Our starting design is a helical minibinder of 72 residues, set against small ribosomal subunit protein uS5.

The target: MEEQKKRTRRKREEVKKEAPVSEWKERVVQIRRVTKVVKGGKKLSFRAVVVVGNSKGTVGVGVGKSSEVIGAIQKAVAEARKSTIEVPIFKTTIPHRIEAVSGAGKVVLKPASQGTGVIAGGAVRAVLELAGVENILSKSLGSKSPLNAARATMNALNSLRTFQSVAQSRGLSLSGMLN

The starting design: DDDDDDDDEEEFRELLEELREELRDVFPEDQWNSIIDELEEDFYNDDPEDALEIARQLLKEIRRYKRARRRQ

Folding the sequences together gives this model.
Amino acid sequence: MEEQKKRTRRKREEVKKEAPVSEWKERVVQIRRVTKVVKGGKKLSFRAVVVVGNSKGTVGVGVGKSSEVIGAIQKAVAEARKSTIEVPIFKTTIPHRIEAVSGAGKVVLKPASQGTGVIAGGAVRAVLELAGVENILSKSLGSKSPLNAARATMNALNSLRTFQSVAQSRGLSLSGMLN
Amino acid sequence: DDDDDDDDEEEFRELLEELREELRDVFPEDQWNSIIDELEEDFYNDDPEDALEIARQLLKEIRRYKRARRRQ
Repeated sequence: MEEQKKRTRRKREEVKKEAPVSEWKERVVQIRRVTKVVKGGKKLSFRAVVVVGNSKGTVGVGVGKSSEVIGAIQKAVAEARKSTIEVPIFKTTIPHRIEAVSGAGKVVLKPASQGTGVIAGGAVRAVLELAGVENILSKSLGSKSPLNAARATMNALNSLRTFQSVAQSRGLSLSGMLN
Repeated sequence: DDDDDDDDEEEFRELLEELREELRDVFPEDQWNSIIDELEEDFYNDDPEDALEIARQLLKEIRRYKRARRRQ
């Protein structure tokens, strides 16, 4: 019964089909009860904040609300998958220092050399790791809300510039900028 | 009083043990680990009653899901 699944020669086909599943990771960074004000009083629901990414430059953040916990998580995953960005990762890190805000949260990201690791806490770390950044320094300022921190990190990563982007805006070739 | 606080933590730890078993079968490791980590963070560092209610609700939900899957 279960022996067939372990030993079939269709393993190569299953590996190919598993690539989409193994490419994406999903992390829950917050679950909270929320009160929804309705006609006749208050009702409880659940809110989840989720980060998704492929560790190869694509990452997203989503929020979901539902009367059930699993439903809130599923909605957050769906939102995150629709709201992905492409991160220009350069030699396992980001191209340059950047800051960004979301709500009252602020994040500062700095490139780091190989061997540094991801120096970040909480939701910021989840976004950076799932984006595939291996070496980076970060500092979270202002609000400690996981949602604000995750969104600020997304804004920062989405605003990163590449050498090609800078060269194009100034009418220079990439080799002219690198000297 | 103090006994009630100890009972809540004991209940929470038992709920987490049950959740680890139930979630492991259904969700990828990254997802269920992060759920457990978030519940612990909520219980110990934010709002223990919120964490307890979420854990209770999630356990009920996952068990309902597994019963339905088993029946197809």

The binder's second helix lies along a target strand, from Lys25 to Arg32. Its third helix covers a hydrophobic patch that includes target Ile31, Phe46, Val69 and Ile70. Every structure and binding outcome here is a computer prediction, not a measurement.

## Trial 1: I35L, I54E, E61R

We begin with I35L, I54E and E61R. Binder Ile35 touches target Val28 and Ile73, Ile54 sits in the patch, and Glu61 hydrogen-bonds to the backbone of target Val69 and Ile70. The set is predicted to be severely damaging, leaving no reliable pose. Burying a charge at position 54 is one plausible cause.

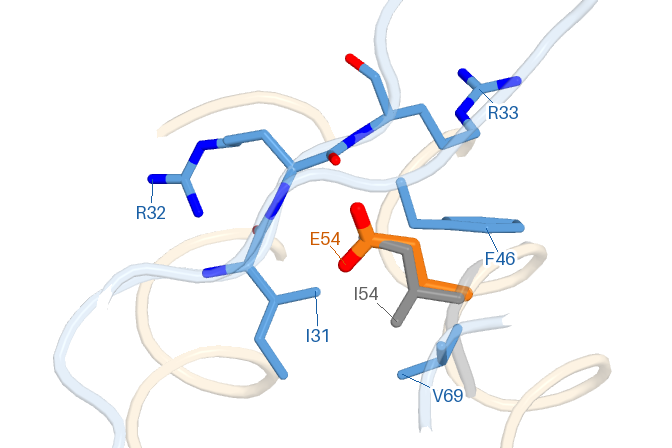
I54E overlaid on the earlier pose, old side chain gray and new orange, with target residues including Ile31, Phe46 and Val69 in blue. In every panel, a dashed line is a polar contact in that particular model; the text follows the consensus of the predictions, so the two can differ.

## Trial 2: D30V, S34D, Q57S

Next come D30V, S34D and Q57S. Binder Asp30 meets target Lys25, Ser34 hydrogen-bonds to target Val28's backbone, and Gln57 rests on the patch. Again the prediction is severely damaging. With no trustworthy pose, we cannot separate the causes.

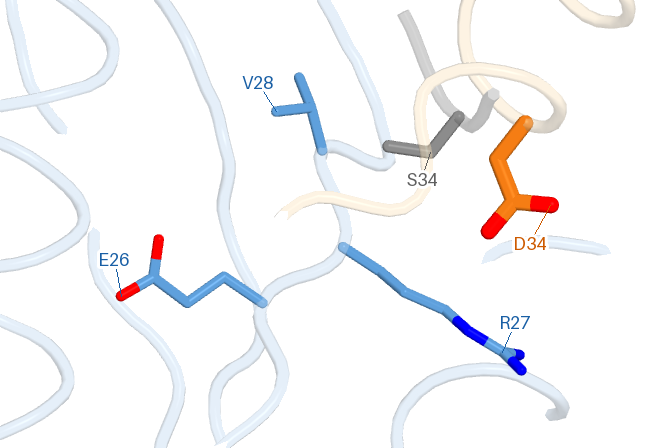
S34D beside target Glu26, Arg27 and Val28.

## Trial 3: S34R, Q57L, I62M

S34R and Q57L revisit that serine and glutamine, while I62M changes a residue grazing target Ile70. Together they are predicted to be heavily damaging, and placement becomes uncertain. Arginine may fit poorly where serine bonds to the strand.

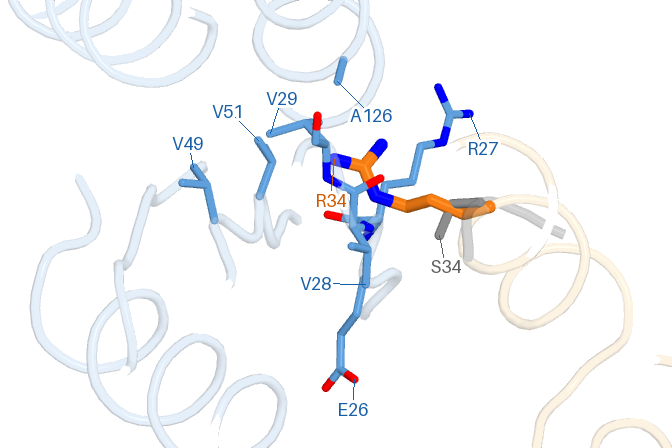
S34R overlaid on the earlier pose, near target Arg27 and Val28.

## Trial 4: E49H, E61M

E49H alters a residue brushing target Arg33, and E61M replaces the glutamate bonded to target Val69 and Ile70. The pair is predicted to be very damaging, with no dependable pose. Methionine cannot keep those bonds, which may contribute.

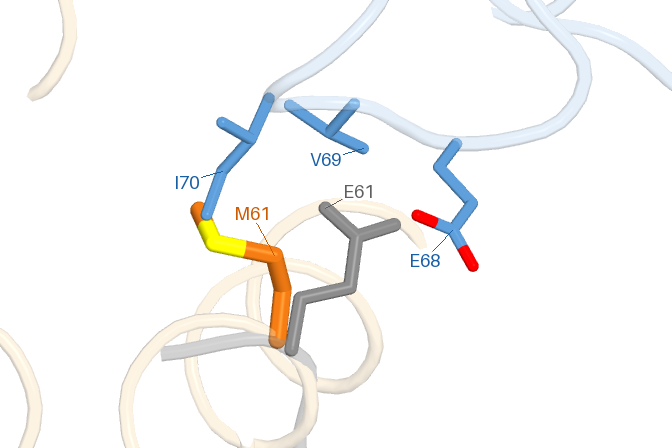
E61M overlaid on the earlier pose, by target Glu68, Val69 and Ile70.

## Trial 5: S34V, E53R, R64S

Now take S34V, E53R and R64S, whose original residues contact target Val28, Arg33 and Glu68 respectively. The computed effect is severely damaging, and no clear pose emerges. Losing the serine hydroxyl, losing a salt bridge and bringing arginines together could all matter.

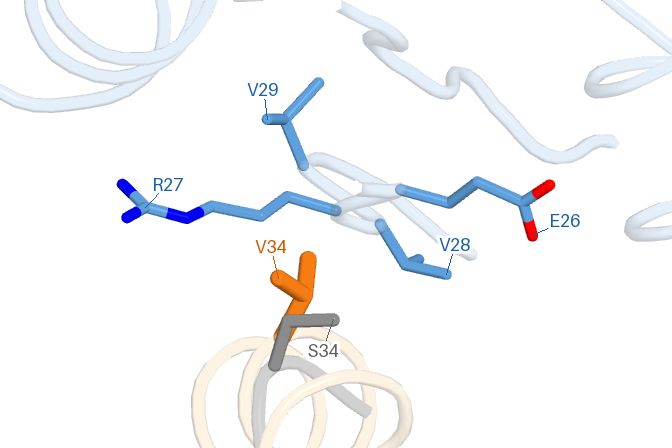
S34V overlaid on the earlier pose, along target Glu26 to Val29.

## Trial 6: E38V, I62S

E38V replaces a glutamate that hydrogen-bonds to target Ile31's backbone and pairs with target Arg32; I62S shrinks the residue grazing target Ile70. This is predicted to be advantageous, and both swaps enter the working design. Binder Val38 nestles against target Val28, Val29 and Gln30, while binder Phe27 gains target Ile73 and binder Gln31 gains target Glu26. Compact valine may let the helix settle, though neither swap is tested alone.

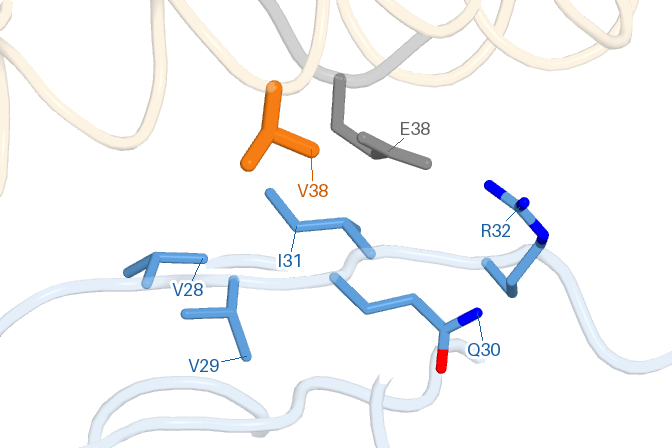
E38V against target Val28 to Arg32.

## Trial 7: F27W, D30Y

Binder Phe27 leans on target Ile70 and Ile73, and Asp30 now bonds to target Glu26's backbone. Enlarging them, with F27W and D30Y, is predicted to be damaging. Tryptophan keeps both partners and tyrosine bonds to target Trp24's backbone, but binder Gln31 loses its backbone bond to target Glu26. The bulk may displace this corner.

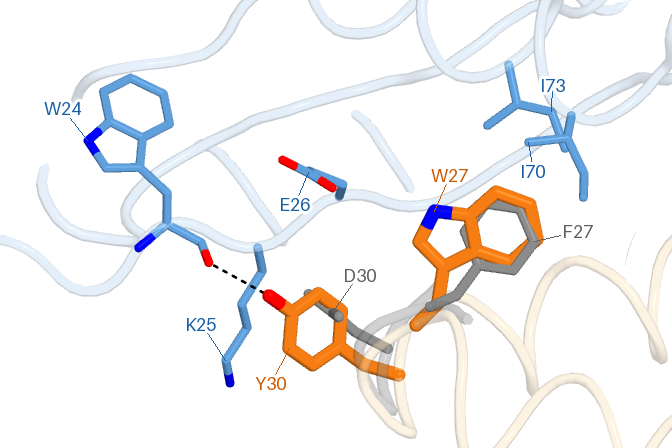
D30Y and F27W with target Trp24, Glu26, Ile70 and Ile73.

## Trial 8: E49L, D50N, E61D

E49L and D50N remove acids near target Arg33, with which Asp50 pairs; E61D shortens the glutamate bonded to target Val69 and Ile70. The combination is predicted to be damaging. Binder Asn50 bonds to the strand's backbone without a salt bridge, Asp61 loses the backbone bonds, and Leu58 leaves target Ile70. Shorter reach at position 61 is a likely contributor.

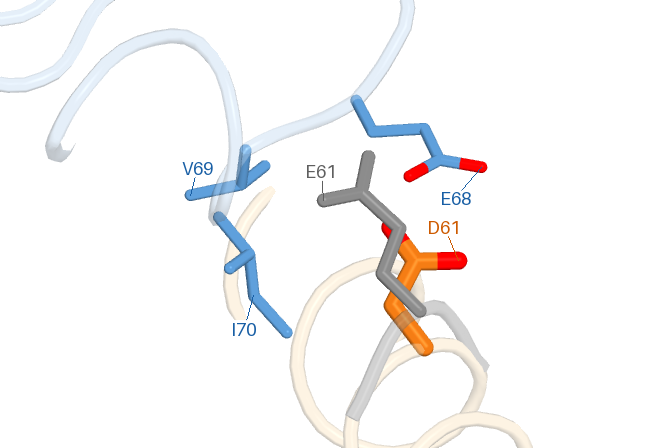
E61D beside target Glu68, Val69 and Ile70.

## Trial 9: E61Q, R64Y

E61Q neutralizes that glutamate, which lies close to target Glu68, and R64Y replaces Glu68's salt-bridge partner. The prediction comes out damaging. Binder Gln61 keeps the backbone bonds, but Tyr64 finds no lasting contact and Gln57 slips off target Val69. The missing bridge, or weaker bonds from a neutral amide, could explain it.

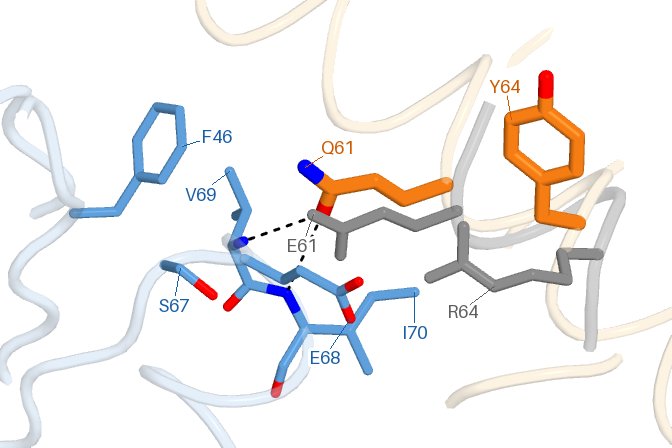
E61Q and R64Y around target Glu68, Val69 and Ile70.

## Trial 10: F27Q, E49R

F27Q removes the ring on target Ile70 and Ile73, and E49R reverses a charge near target Arg33. These swaps are predicted to be damaging. Glutamine only skims target Ile70, and arginine makes no stable contact. A polar residue probably suits these isoleucines poorly, though the charge may matter too.

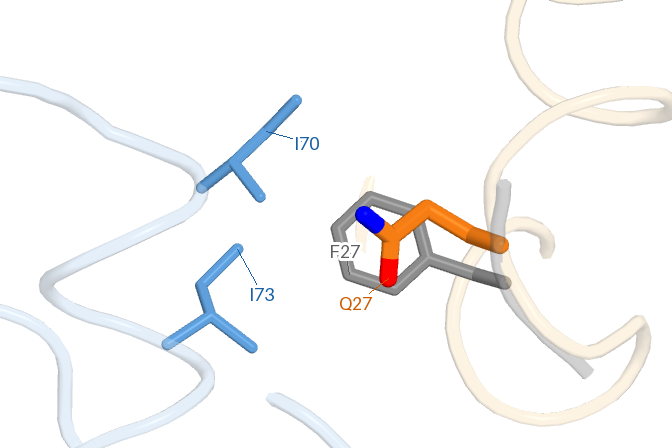
F27Q with target Ile70 and Ile73.

## Trial 11: E61D, R71S

E61D again shortens the backbone-bonding glutamate, now alongside R71S, outside the interface. The result is predicted to be damaging. Binder Asp61 bonds to target Val69 but no longer to Ile70, further suggesting that length matters.

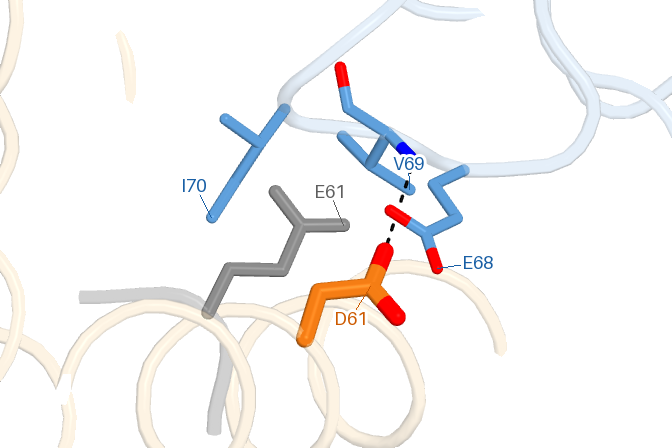
E61D facing target Glu68, Val69 and Ile70.

## Trial 12: E61L, S62P

E61L replaces the same glutamate, and S62P its neighbor, which brushes target Ile70. Here the modelled effect is severely damaging. Binder Leu61 touches only target Ile70, without hydrogen bonds, and contacts shift elsewhere. Proline probably also distorts the helix.

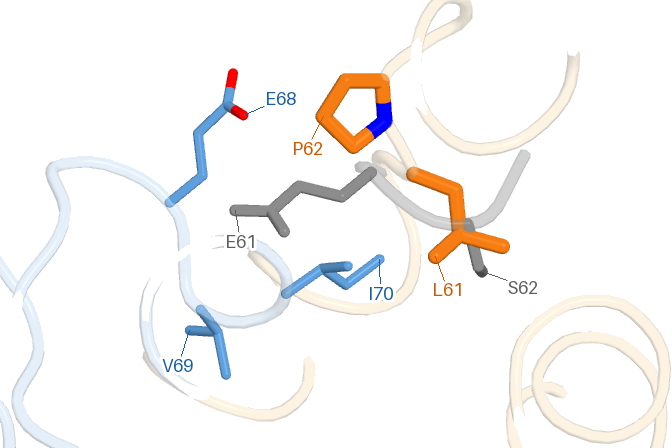
E61L and S62P near target Glu68, Val69 and Ile70.

## Trial 13: P28R, D30S, R71K

P28R and R71K change residues without lasting contacts, while D30S changes one touching target Lys25 and Glu26. The trio is predicted to be tolerated, with no real change, and is not kept. Binder Arg28 just grazes target Glu26, and Ser30 preserves aspartate's contacts, so that charge seems dispensable.

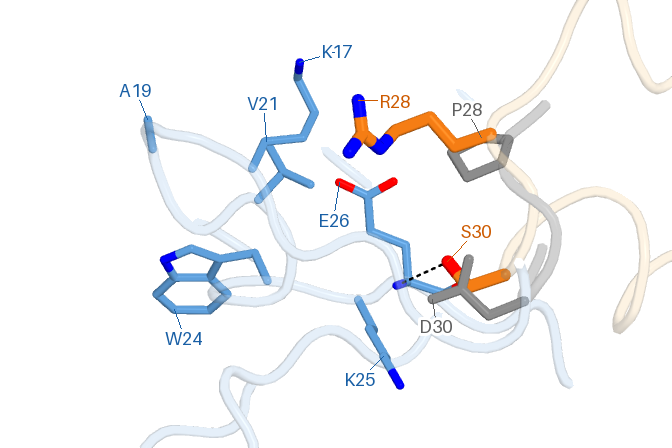
D30S and P28R near target Trp24, Lys25 and Glu26.

## Trial 14: F27M, V38T, D42T

F27M, V38T and D42T alter the ring on the target isoleucines, the valine on the strand, and a salt bridge to target Arg32. They are predicted to be tolerated, and the working design stays. Binder Met27 only skims target Ile70 and Thr42 loses the bridge, but Thr38 hydrogen-bonds to target Val28's backbone, perhaps compensating.

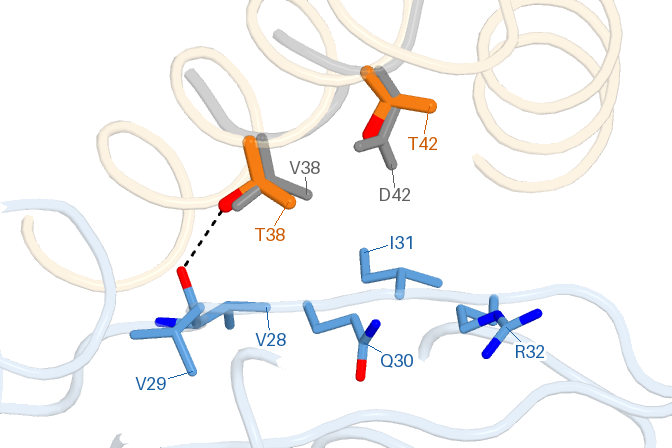
V38T and D42T along target Val28 to Arg32.

## Trial 15: D30W, E53Q

D30W replaces the aspartate on target Lys25 and Glu26; E53Q neutralizes a residue against target Arg33. This pairing is predicted to be damaging. Glutamine keeps its contact, while tryptophan engages target Glu26 but gives up its backbone and Lys25. Position 30 may prefer something small, although the lost charge at 53 could contribute.

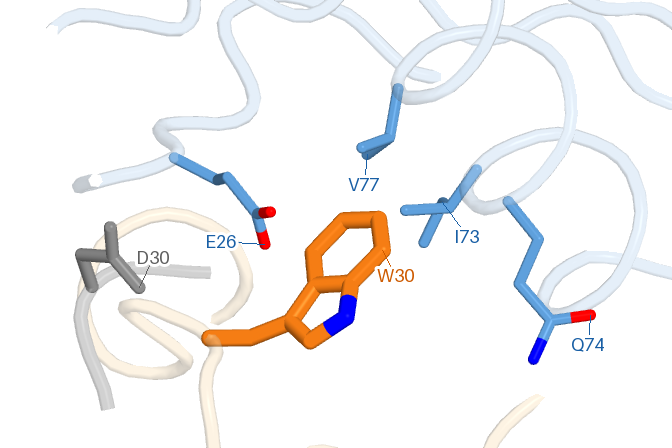
D30W, with the old binder overlaid on the new pose, near target Glu26, Ile73 and Val77.

## Trial 16: Q31L, D50E, S62A

Consider Q31L, D50E and S62A. Binder Gln31 bonds to target Glu26, Asp50 pairs with target Arg33, and Ser62 brushes target Ile70. The set is predicted to be advantageous and joins the working design. Binder Leu31 spans target Glu26, Arg27, Val28 and Ile73. Binder Glu50 retains a backbone bond to target Arg33, whose salt bridge passes to binder Glu53. Leucine plausibly fills hydrophobic space between strand and helix, and alanine favors helices, but the credit is shared.

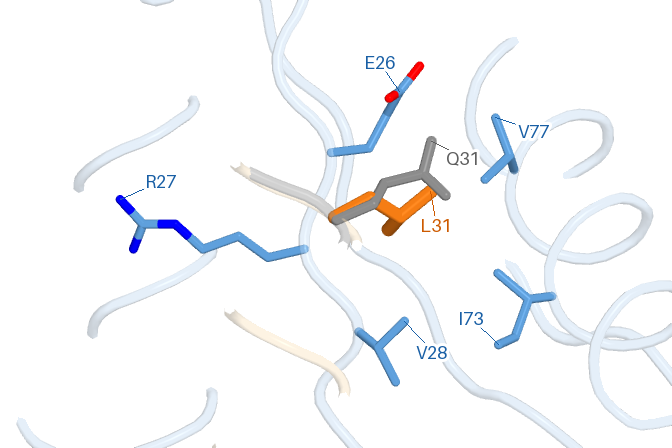
Q31L among target Glu26, Arg27, Val28 and Ile73.

## Trial 17: F27L, E50W

F27L trims the ring on the target isoleucines, and E50W replaces the glutamate bonded to target Arg33. Their predicted effect is damaging. Binder Leu27 scarcely reaches target Ile70, and Leu31 trades target Val28 for Val77. Tryptophan lies against target Arg32, Arg33 and Phe46, but that packing may not repay the lost backbone bond.

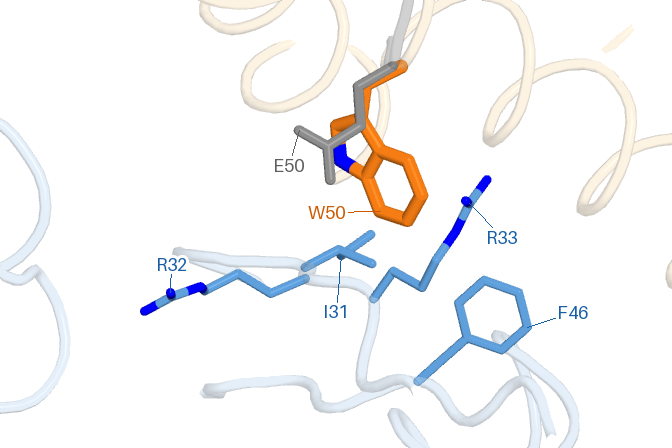
E50W, with the old binder overlaid on the new pose, beside target Arg32, Arg33 and Phe46.

## Trial 18: D4P, D42T, D46E

D4P lies away from the interface, while D42T and D46E replace aspartates paired with target Arg32. They are predicted to be tolerated, without gain, and are not kept. Both bridges vanish, but binder Glu50 picks up that arginine, which may offset the loss.

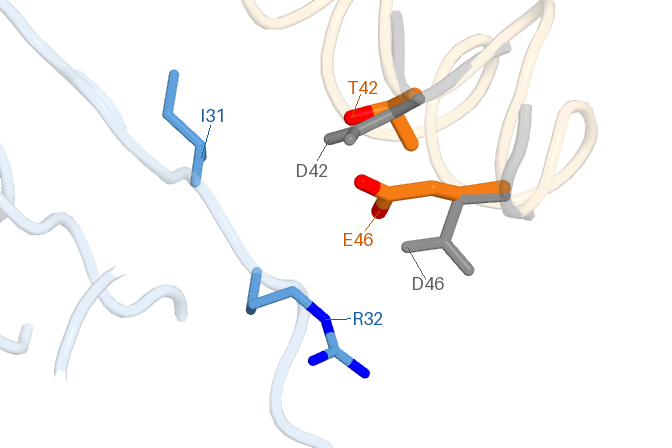
D42T and D46E near target Ile31 and Arg32.

## What the predictions favor

The best design overall comes from trial 16, and differs from the start by Q31L, E38V, D50E and I62A.

Its sequence: DDDDDDDDEEEFRELLEELREELRDVFPEDLWNSIIDVLEEDFYNDDPEEALEIARQLLKEARRYKRARRRQ

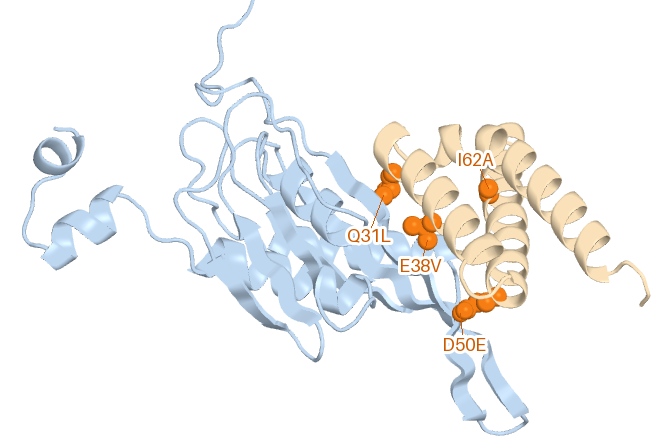
The final complex, target pale blue and binder pale orange, with side chains changed from the start as orange spheres.

The predictions favor a hydrophobic center: binder Phe27, Leu31, Ile35, Val38, Ile54 and Leu58, covering target Val28, Ile31, Phe46, Val69, Ile70 and Ile73. Around it, they favor polar side chains that reach the target's backbone, namely serine at 34, an acid at 50 and full-length glutamate at 61. Binder Glu53 and Arg64 complement target Arg33 and Glu68, whereas the salt bridges from positions 42 and 46 look replaceable.

Because the swaps always come in groups, the cautions are inferences. On the binder, the predictions argue against a charge at 54, bulky aromatics at 30 or 50, a polar residue at 27, proline at 62, and giving up the backbone hydrogen bonds made by Ser34 and Glu61.